The target was a BLUF domain-containing protein from Stenotrophomonas, possibly just one domain of it: MPLCAIAYRSDAADGISVDRLNALVRDASHHNRLAGVTGVLLFDGSRFLQYIEGPEDGIDFVYARLLNATSHLNVAELARGHGGIRRFPYWSMHWIPVEQHKLHAVAVADWTLMEKHRSEAAVVVPAVAQLCELVQPHVQALTGGP

The starting design was a 64-residue minibinder: SITVKELWRIFREFVRKNGLDAEEVFVRLSADADSALERFYRFAKEYRRNGGKAEAFEYLLRRR

Predicted structure:
């Protein structure tokens, strides 16, 4: 079953409560797990950037739920790709607070190679590499591995 | 109920006021994906109750 990945950005709904967002993140994590989807959700105080990986039907299911969610506005797909290995197998959905300039830098990075076939390990997607670098401290904070 | 925008404002004030590294604090507060937002919420409540003193929050932020 081929691995699919999608990256997208969006705006947080104005006035959303912490209790409401927490409930939506837990619901998303639950459905991601059922769909075989793993990934990360960056948040800078006003904008989201999400990168998720999984089987194509799982990705399609999860993305459709997002497009109908009231917590995200102005959803814009940054890239979609197939092949490769999971970058963030650790979490069904990991919410990662980041500074605004760092989320922006990932959002405007070069995603274009993500749409190419990635069967070879030497292919580097600059935006994905930048995202991995940003997420790496959170991976290391998973005491006792992962 | 506190909004996500207000939570973020409180967090940035805490980091600035106490001379902390924002990314280091982010990692400590979000280490448990299932409870990361709840940790930030508890932090915001205690920050306002205790007048923003760093000692009140060390077991949540620096001790992991």
């Amino acid at each position: 079953m081929p691995l699919c990945a999608i990256a997208y950005r969006s705006d947080a709904a104005d006035g959303i409560s912490v209790d409401r967002l927490n409930a939506l993140v837990r619901d998303a994590s639950h459905h991601n797990r059922l769909a075989g989807v793993t990934g990360v959700l960056l948040f800078d105080g006003s904008r989201f950037l999400q990168y998720i990986e999984g089987p194509e039907d799982g990705i399609d299911f999860v993305y459709a739920r997002l497009l109908n969610a009231t917590s995200h506005l102005n959803v814009a797909e940054l890239a979609r790709g197939h092949g490769g290995i999971r970058r963030f197998p650790y979490w069904s959905m990991h919410w990662i607070p980041v500074e605004q300039h760092k989320l922006h830098a990932v959002a405007v990075a070069d995603w274009t190679l993500m749409e190419k076939h990635r069967s070879e390990a030497a292919v580097v997607v600059p935006a994905v590499a930048q995202l991995c670098e940003l997420v790496q401290p959170h991976v290391q904070a998973l005491t006792g591995g992962p | 109920s506190i909004t996500v925008k207000e939570l973020w404002r409180i967090f940035r004030e805490f980091v600035r006021k106490n001379g902390l590294d924002a990314e280091e604090v982010f990692v400590r507060l979000s280490a448990d994906a299932d409870s990361a937002l709840e940790r930030f919420y508890r932090f915001a409540k205690e920050y306002r109750r205790n007048g923003g003193k760093a000692e009140a929050f060390e077991y949540l932020l620096r001790r992991r």

The target's site combined a helical face around V18, L21 and N22, strand residues F43, H94, W95 and P97, and a flank bearing E99, K102, P137 and H138. The binder's first helix met V18 and F43, its second lay along P97 and H138, and its third covered L21 and W95. All structures and effects on binding were computational judgments of a modelled interface, not measurements.

## Variant 1: positions 4 and 41

After V4→G and Y41→R, predicted affinity was far lower than for the starting design, which remained the running best. Binder V4 had nestled against target I16, V18, L21 and F43, and Y41 against V18. No reliable pose emerged. Glycine's missing side chain or arginine's charge could each have spoiled this hydrophobic patch.

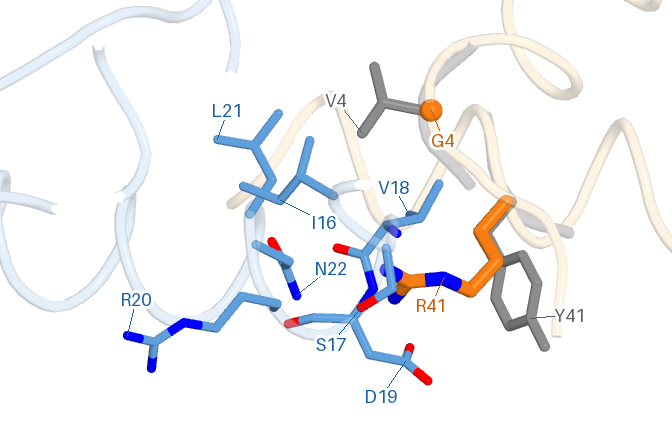
V4→G and Y41→R laid onto the earlier pose near target I16, V18 and L21, with old side chains gray, new ones orange and target residues blue. Here and below, any dashes link polar atoms that lie close in one sampled model; some don't hold up in repeat predictions, and the text doesn't count them.

## Variant 2: positions 22 and 26

With A22→I and F26→L installed, the design was predicted to be a roughly equivalent binder, and neither was kept. Isoleucine pressed against target E99, which alanine had only grazed. Leucine retained phenylalanine's contacts with target P97 and V98 but lost E99, suggesting that the ring was dispensable.

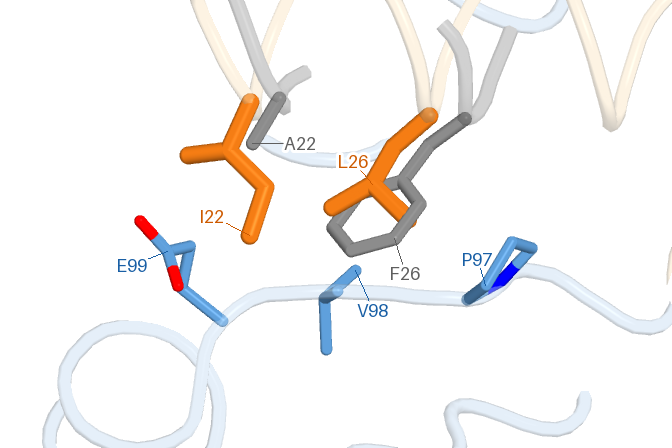
F26→L and A22→I beside target P97, V98 and E99.

## Variant 3: position 34

Here D34→E kept predicted binding about steady and was not adopted. Neither acidic side chain made lasting contact with the target from this binder loop.

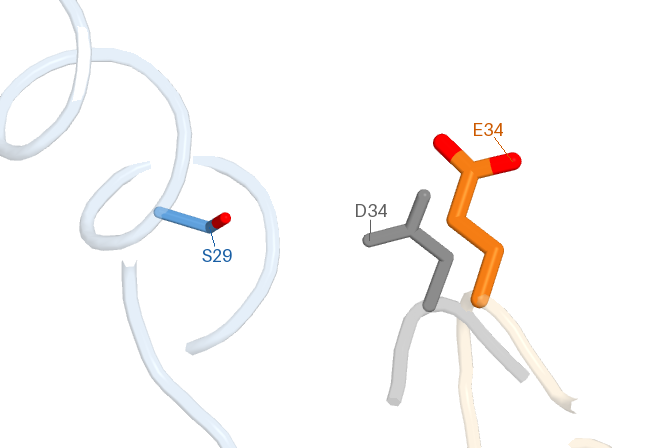
D34→E with target S29.

## Variant 4: positions 26, 34, 36 and 41

After F26→L, D34→E, A36→S and Y41→H, predicted affinity was higher, and all four entered the running best. Binder S36 preserved alanine's packing on target W95 and added a hydrogen bond to its backbone. Binder L26 covered target P97, V98 and E99, H41 replaced tyrosine against target V18, and E34 stayed out of contact. The new hydrogen bond was a plausible contributor, though its effect was not isolated.

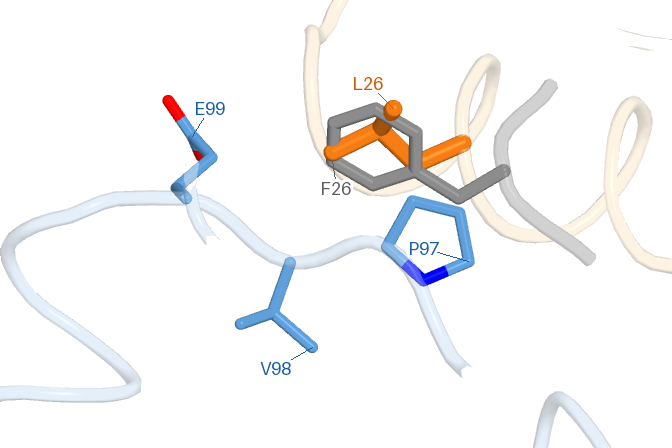
F26→L beside target P97, V98 and E99.

## Variant 5: position 2

With I2→M installed, the design was predicted to be a superior binder and became the running best. Methionine kept the backbone hydrogen bond to target V18 but gave up isoleucine's packing there, and binder S1 lost its hydrogen bond to target D19. These contacts did not explain the gain.

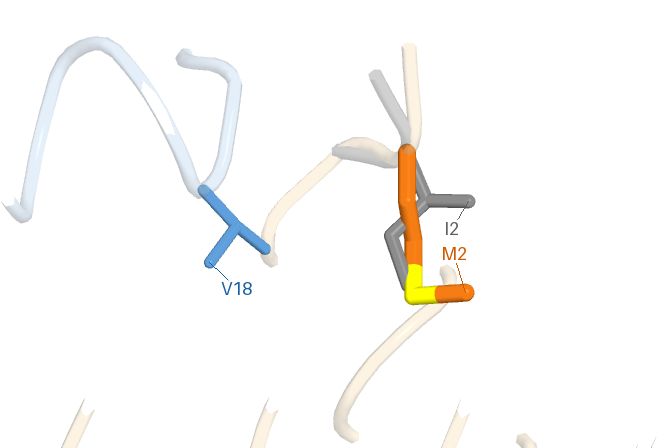
I2→M beside target V18.

## Variant 6: positions 7, 31, 38 and 40

Here L7→F, A31→I, E38→T and F40→Y sharply lowered predicted binding and were discarded. The binder could not be placed with confidence. Its L7, A31 and F40 had rested on target V18, A141 and the W95/P97 pair, respectively, so larger replacements may have crowded the interface. Threonine also could not reproduce binder E38's salt bridge to target R26.

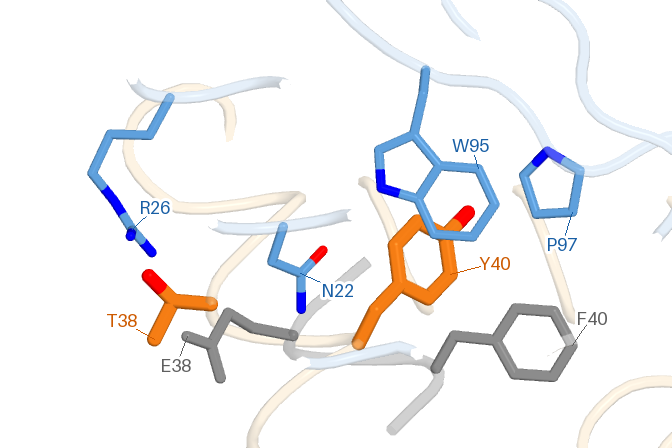
F40→Y and E38→T among target N22, R26, W95 and P97.

## Variant 7: positions 23, 26, 27 and 37

After E23→W, L26→S, V27→Q and L37→W, expected affinity was far lower, with no dependable pose, and the running best stood. Serine and glutamine put polar groups where binder L26 and V27 had covered target P97 and P137. Tryptophan may also have been too large for binder L37's place among target V18, L21, N22 and W95.

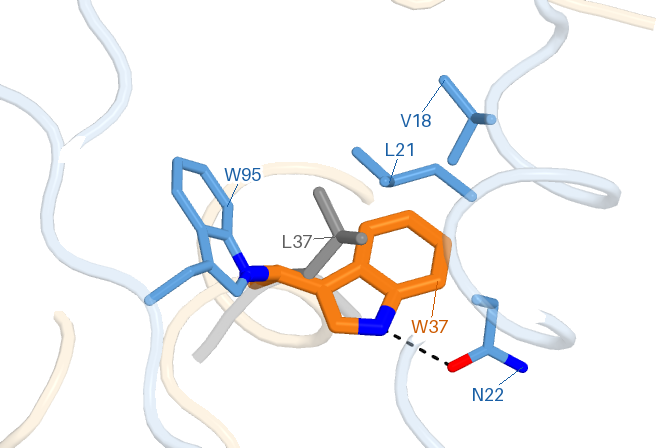
L37→W among target V18, L21, N22 and W95.

## Variant 8: positions 3, 23, 26 and 38

With T3→I, E23→Y, L26→M and E38→D installed, the design was predicted to be a much inferior binder and was dropped. Binder T3 had only brushed the target, whereas E23 had hydrogen-bonded to target E99's backbone, L26 had covered target P97, and E38 had reached target N22 and R26. Tyrosine's bulk or aspartate's shorter reach may have mattered, but without a trustworthy pose the cause remained open.

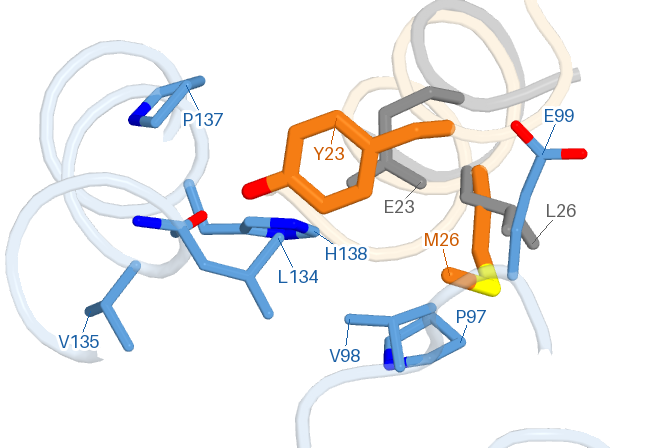
E23→Y and L26→M laid onto the earlier pose near target P97, E99 and H138.

## Variant 9: positions 33, 36, 55 and 61

Here A33→P, S36→A, E55→D and L61→R lowered predicted binding and were not kept. Proline added packing on target H94 and L142, while binder positions 55 and 61 stayed out of contact. Alanine still touched target W95 but could not supply serine's hydrogen bond. That fitted a useful role for the hydroxyl, although proline's rigidity could also have contributed.

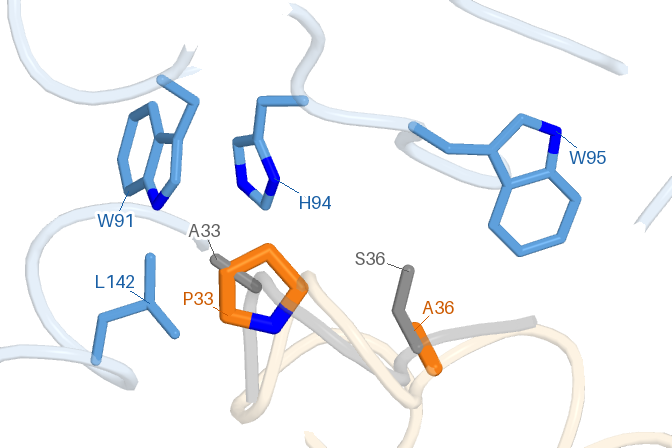
A33→P and S36→A near target H94, W95 and L142.

## Variant 10: position 37

After L37→M, predicted affinity was about the same, and leucine stayed. Methionine touched the same target residues, V18, L21, N22 and W95, so a flexible hydrophobic side chain of similar size apparently sufficed.

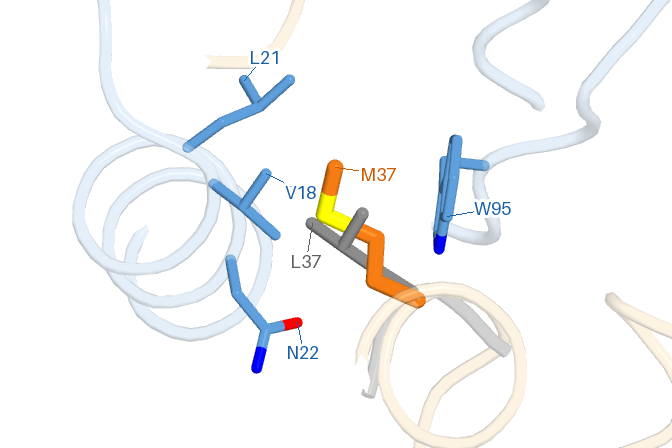
L37→M among target V18, L21, N22 and W95.

## Variant 11: positions 7 and 31

With L7→M and A31→R installed, the design was predicted to be a stronger binder, and both joined the running best. Methionine preserved leucine's contact with target V18. Binder A31 had rested on target A141, whereas R31 lay against target H138 and formed a backbone-to-backbone hydrogen bond with it. Better seating of this loop may have helped, though neither mutation was tested alone.

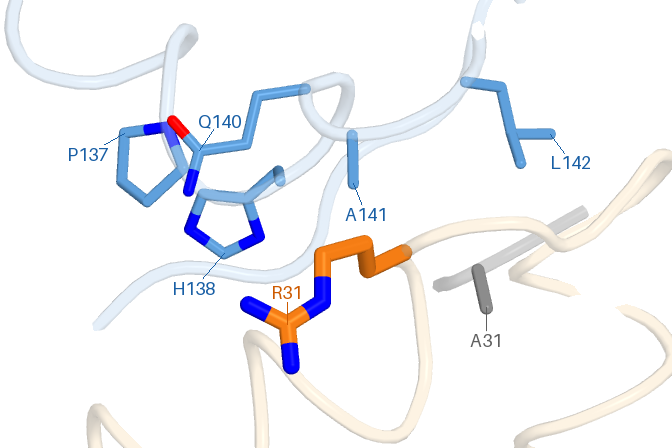
A31→R near target H138 and A141.

## Variant 12: positions 23 and 38

Here E23→D and E38→N left predicted binding essentially unchanged and were not adopted. Aspartate kept the salt bridge to target K102 and added a backbone hydrogen bond with target E99, still near its like charge. Asparagine retained the hydrogen bond to target N22 but lost the salt bridge to target R26, which therefore seemed nonessential.

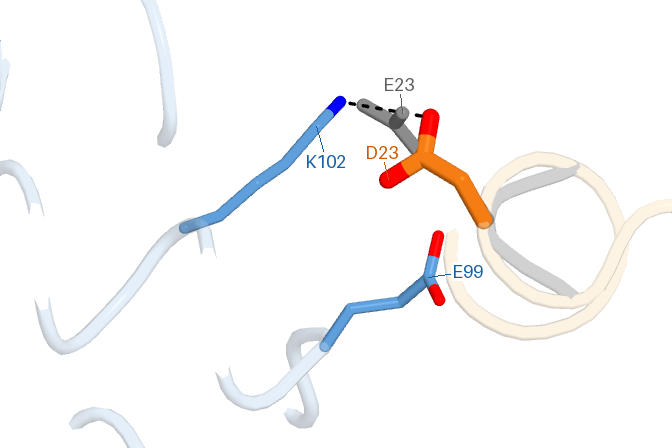
E23→D beside target E99 and K102.

## Variant 13: positions 37 and 41

After L37→S and H41→L, predicted affinity was far lower, and both were rejected. Binder L41 still touched target V18. Serine hydrogen-bonded to target N22 and W95 but lost leucine's packing on L21 and N22, while binder E38 also let go of N22. Polar bonds probably could not replace the hydrophobic filling, although the loss of histidine may have shared the blame.

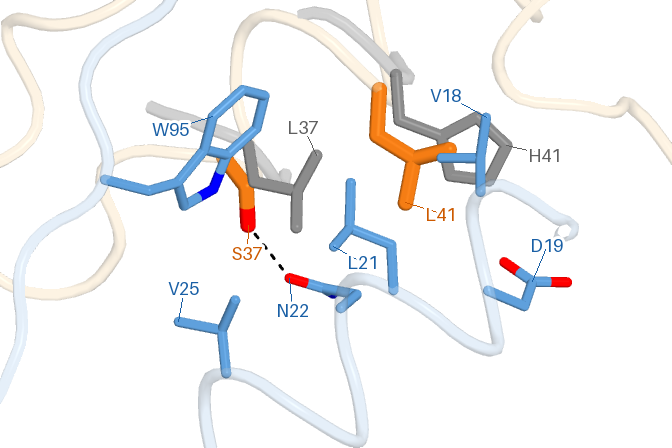
L37→S and H41→L near target V18, L21, N22 and W95.

## Variant 14: positions 2 and 30

With M2→S and S30→F installed, the design was expected to be a far weaker binder and was set aside. No convincing pose was found. Binder M2 had bonded to target V18 through its backbone, which serine could in principle also do. Phenylalanine was the likelier problem, since binder S30 had fitted against target P97 while hydrogen-bonding to H138.

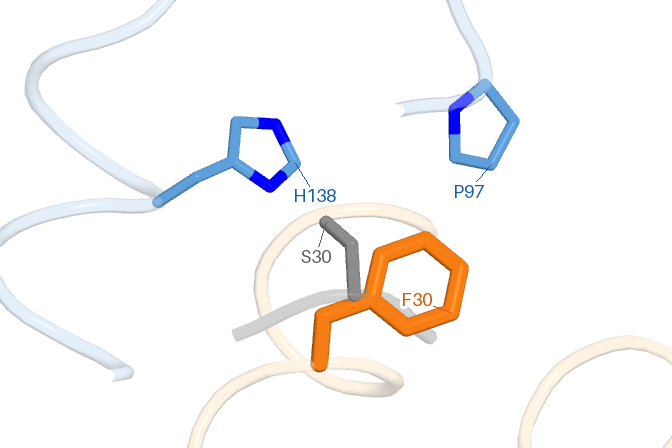
S30→F beside target P97 and H138.

## Variant 15: position 27

Here V27→D lowered predicted binding, so valine stayed. Valine had packed against target P137 and H138, whereas aspartate only skimmed P137. Binder S30 and R31 also lost their side-chain hold on target H138. A carboxylate apparently suited this ring-lined surface poorly and loosened its neighbours.

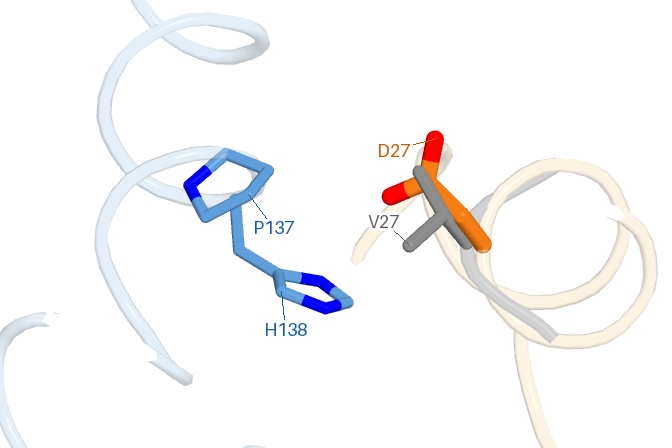
V27→D beside target P137 and H138.

## Variant 16: positions 23, 27, 30 and 34

After E23→K, V27→I, S30→F and E34→F, predicted affinity was far lower, the pose was unresolved, and nothing was carried forward. Lysine reversed a charge that had paired with target K102, isoleucine added bulk where valine had met target P137, and binder E34 had held no steady contact. The recurrence of S30→F strengthened the suspicion that a ring did not fit there.

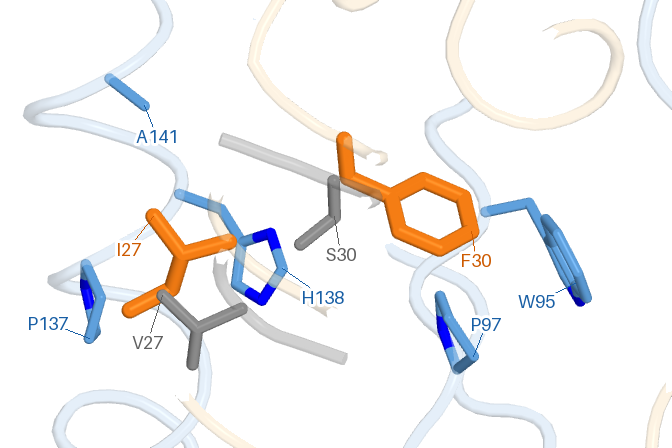
S30→F and V27→I near target P97, P137 and H138.

## Variant 17: positions 23, 26, 38 and 40

With E23→Q, L26→I, E38→L and F40→L installed, the design was predicted to be a much poorer binder and was discarded. Binder Q23 left target E99 and K102 for L134, P137 and H138, and I26 traded target V98 and E99 for H138, suggesting that the second helix had shifted. Binder L38 lost glutamate's bonds to target N22 and R26, while L40 kept target W95 but no longer reached P97.

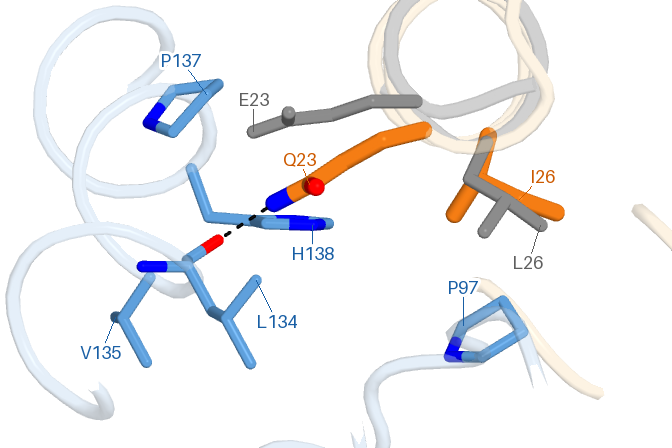
E23→Q and L26→I near target P97, L134, P137 and H138, with the old binder laid onto the new pose.

## Variant 18: position 23

Here E23→A kept predicted binding about level, and glutamate stayed. Alanine scarcely reached target E99 or K102. Losing the attraction to K102 may have been offset by relief from the repulsion of E99.

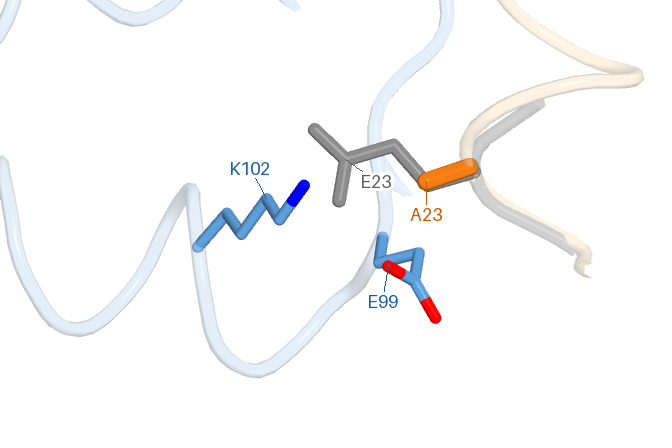
E23→A beside target E99 and K102.

## What the predictions favored

The overall best was variant 11, predicted to bind far better than the start. It carried I2→M, L7→M, F26→L, A31→R, D34→E, A36→S and Y41→H.

Its sequence was: SMTVKEMWRIFREFVRKNGLDAEEVLVRLSRDAESSLERFHRFAKEYRRNGGKAEAFEYLLRRR

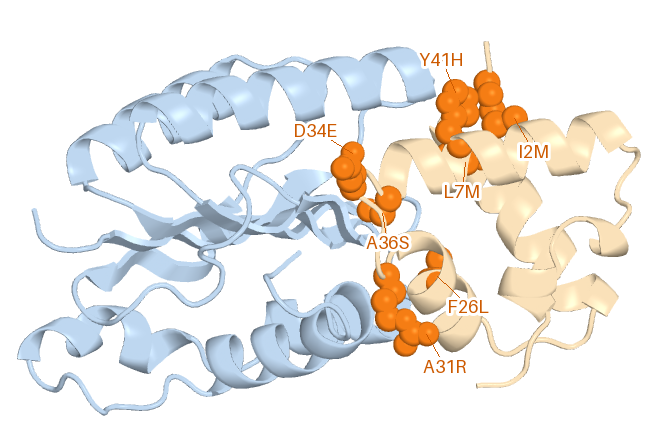
The final complex, with the target pale blue, the binder pale orange and side chains that differ from the start as orange spheres.

The predictions favored hydrophobic cover for the target's V18, L21, F43, W95 and P97. Binder V4, M7, L26, L37 and F40 supplied it, along with W8, which was never varied. Position 37 accepted leucine or methionine, position 26 leucine or phenylalanine, and valine at 27 suited target P137 and H138. Methionine was preferred to isoleucine at binder position 2, for reasons the contacts left unclear.

Hydrogen bonds accompanied that packing, from the small binder residues S30 and S36 to target H138 and W95, and from the backbones of binder M2, V4 and R31 to target V18, I16 and H138. The salt bridges from binder positions 23 and 38 each appeared dispensable, though position 38 kept its hydrogen bond to target N22 in the tolerated asparagine form.

The clearest thing to avoid was aspartate at binder position 27. On evidence from combined mutations only, the predictions also disfavored glycine at 4, aromatic bulk at 23 or 30, and either serine or tryptophan at 37.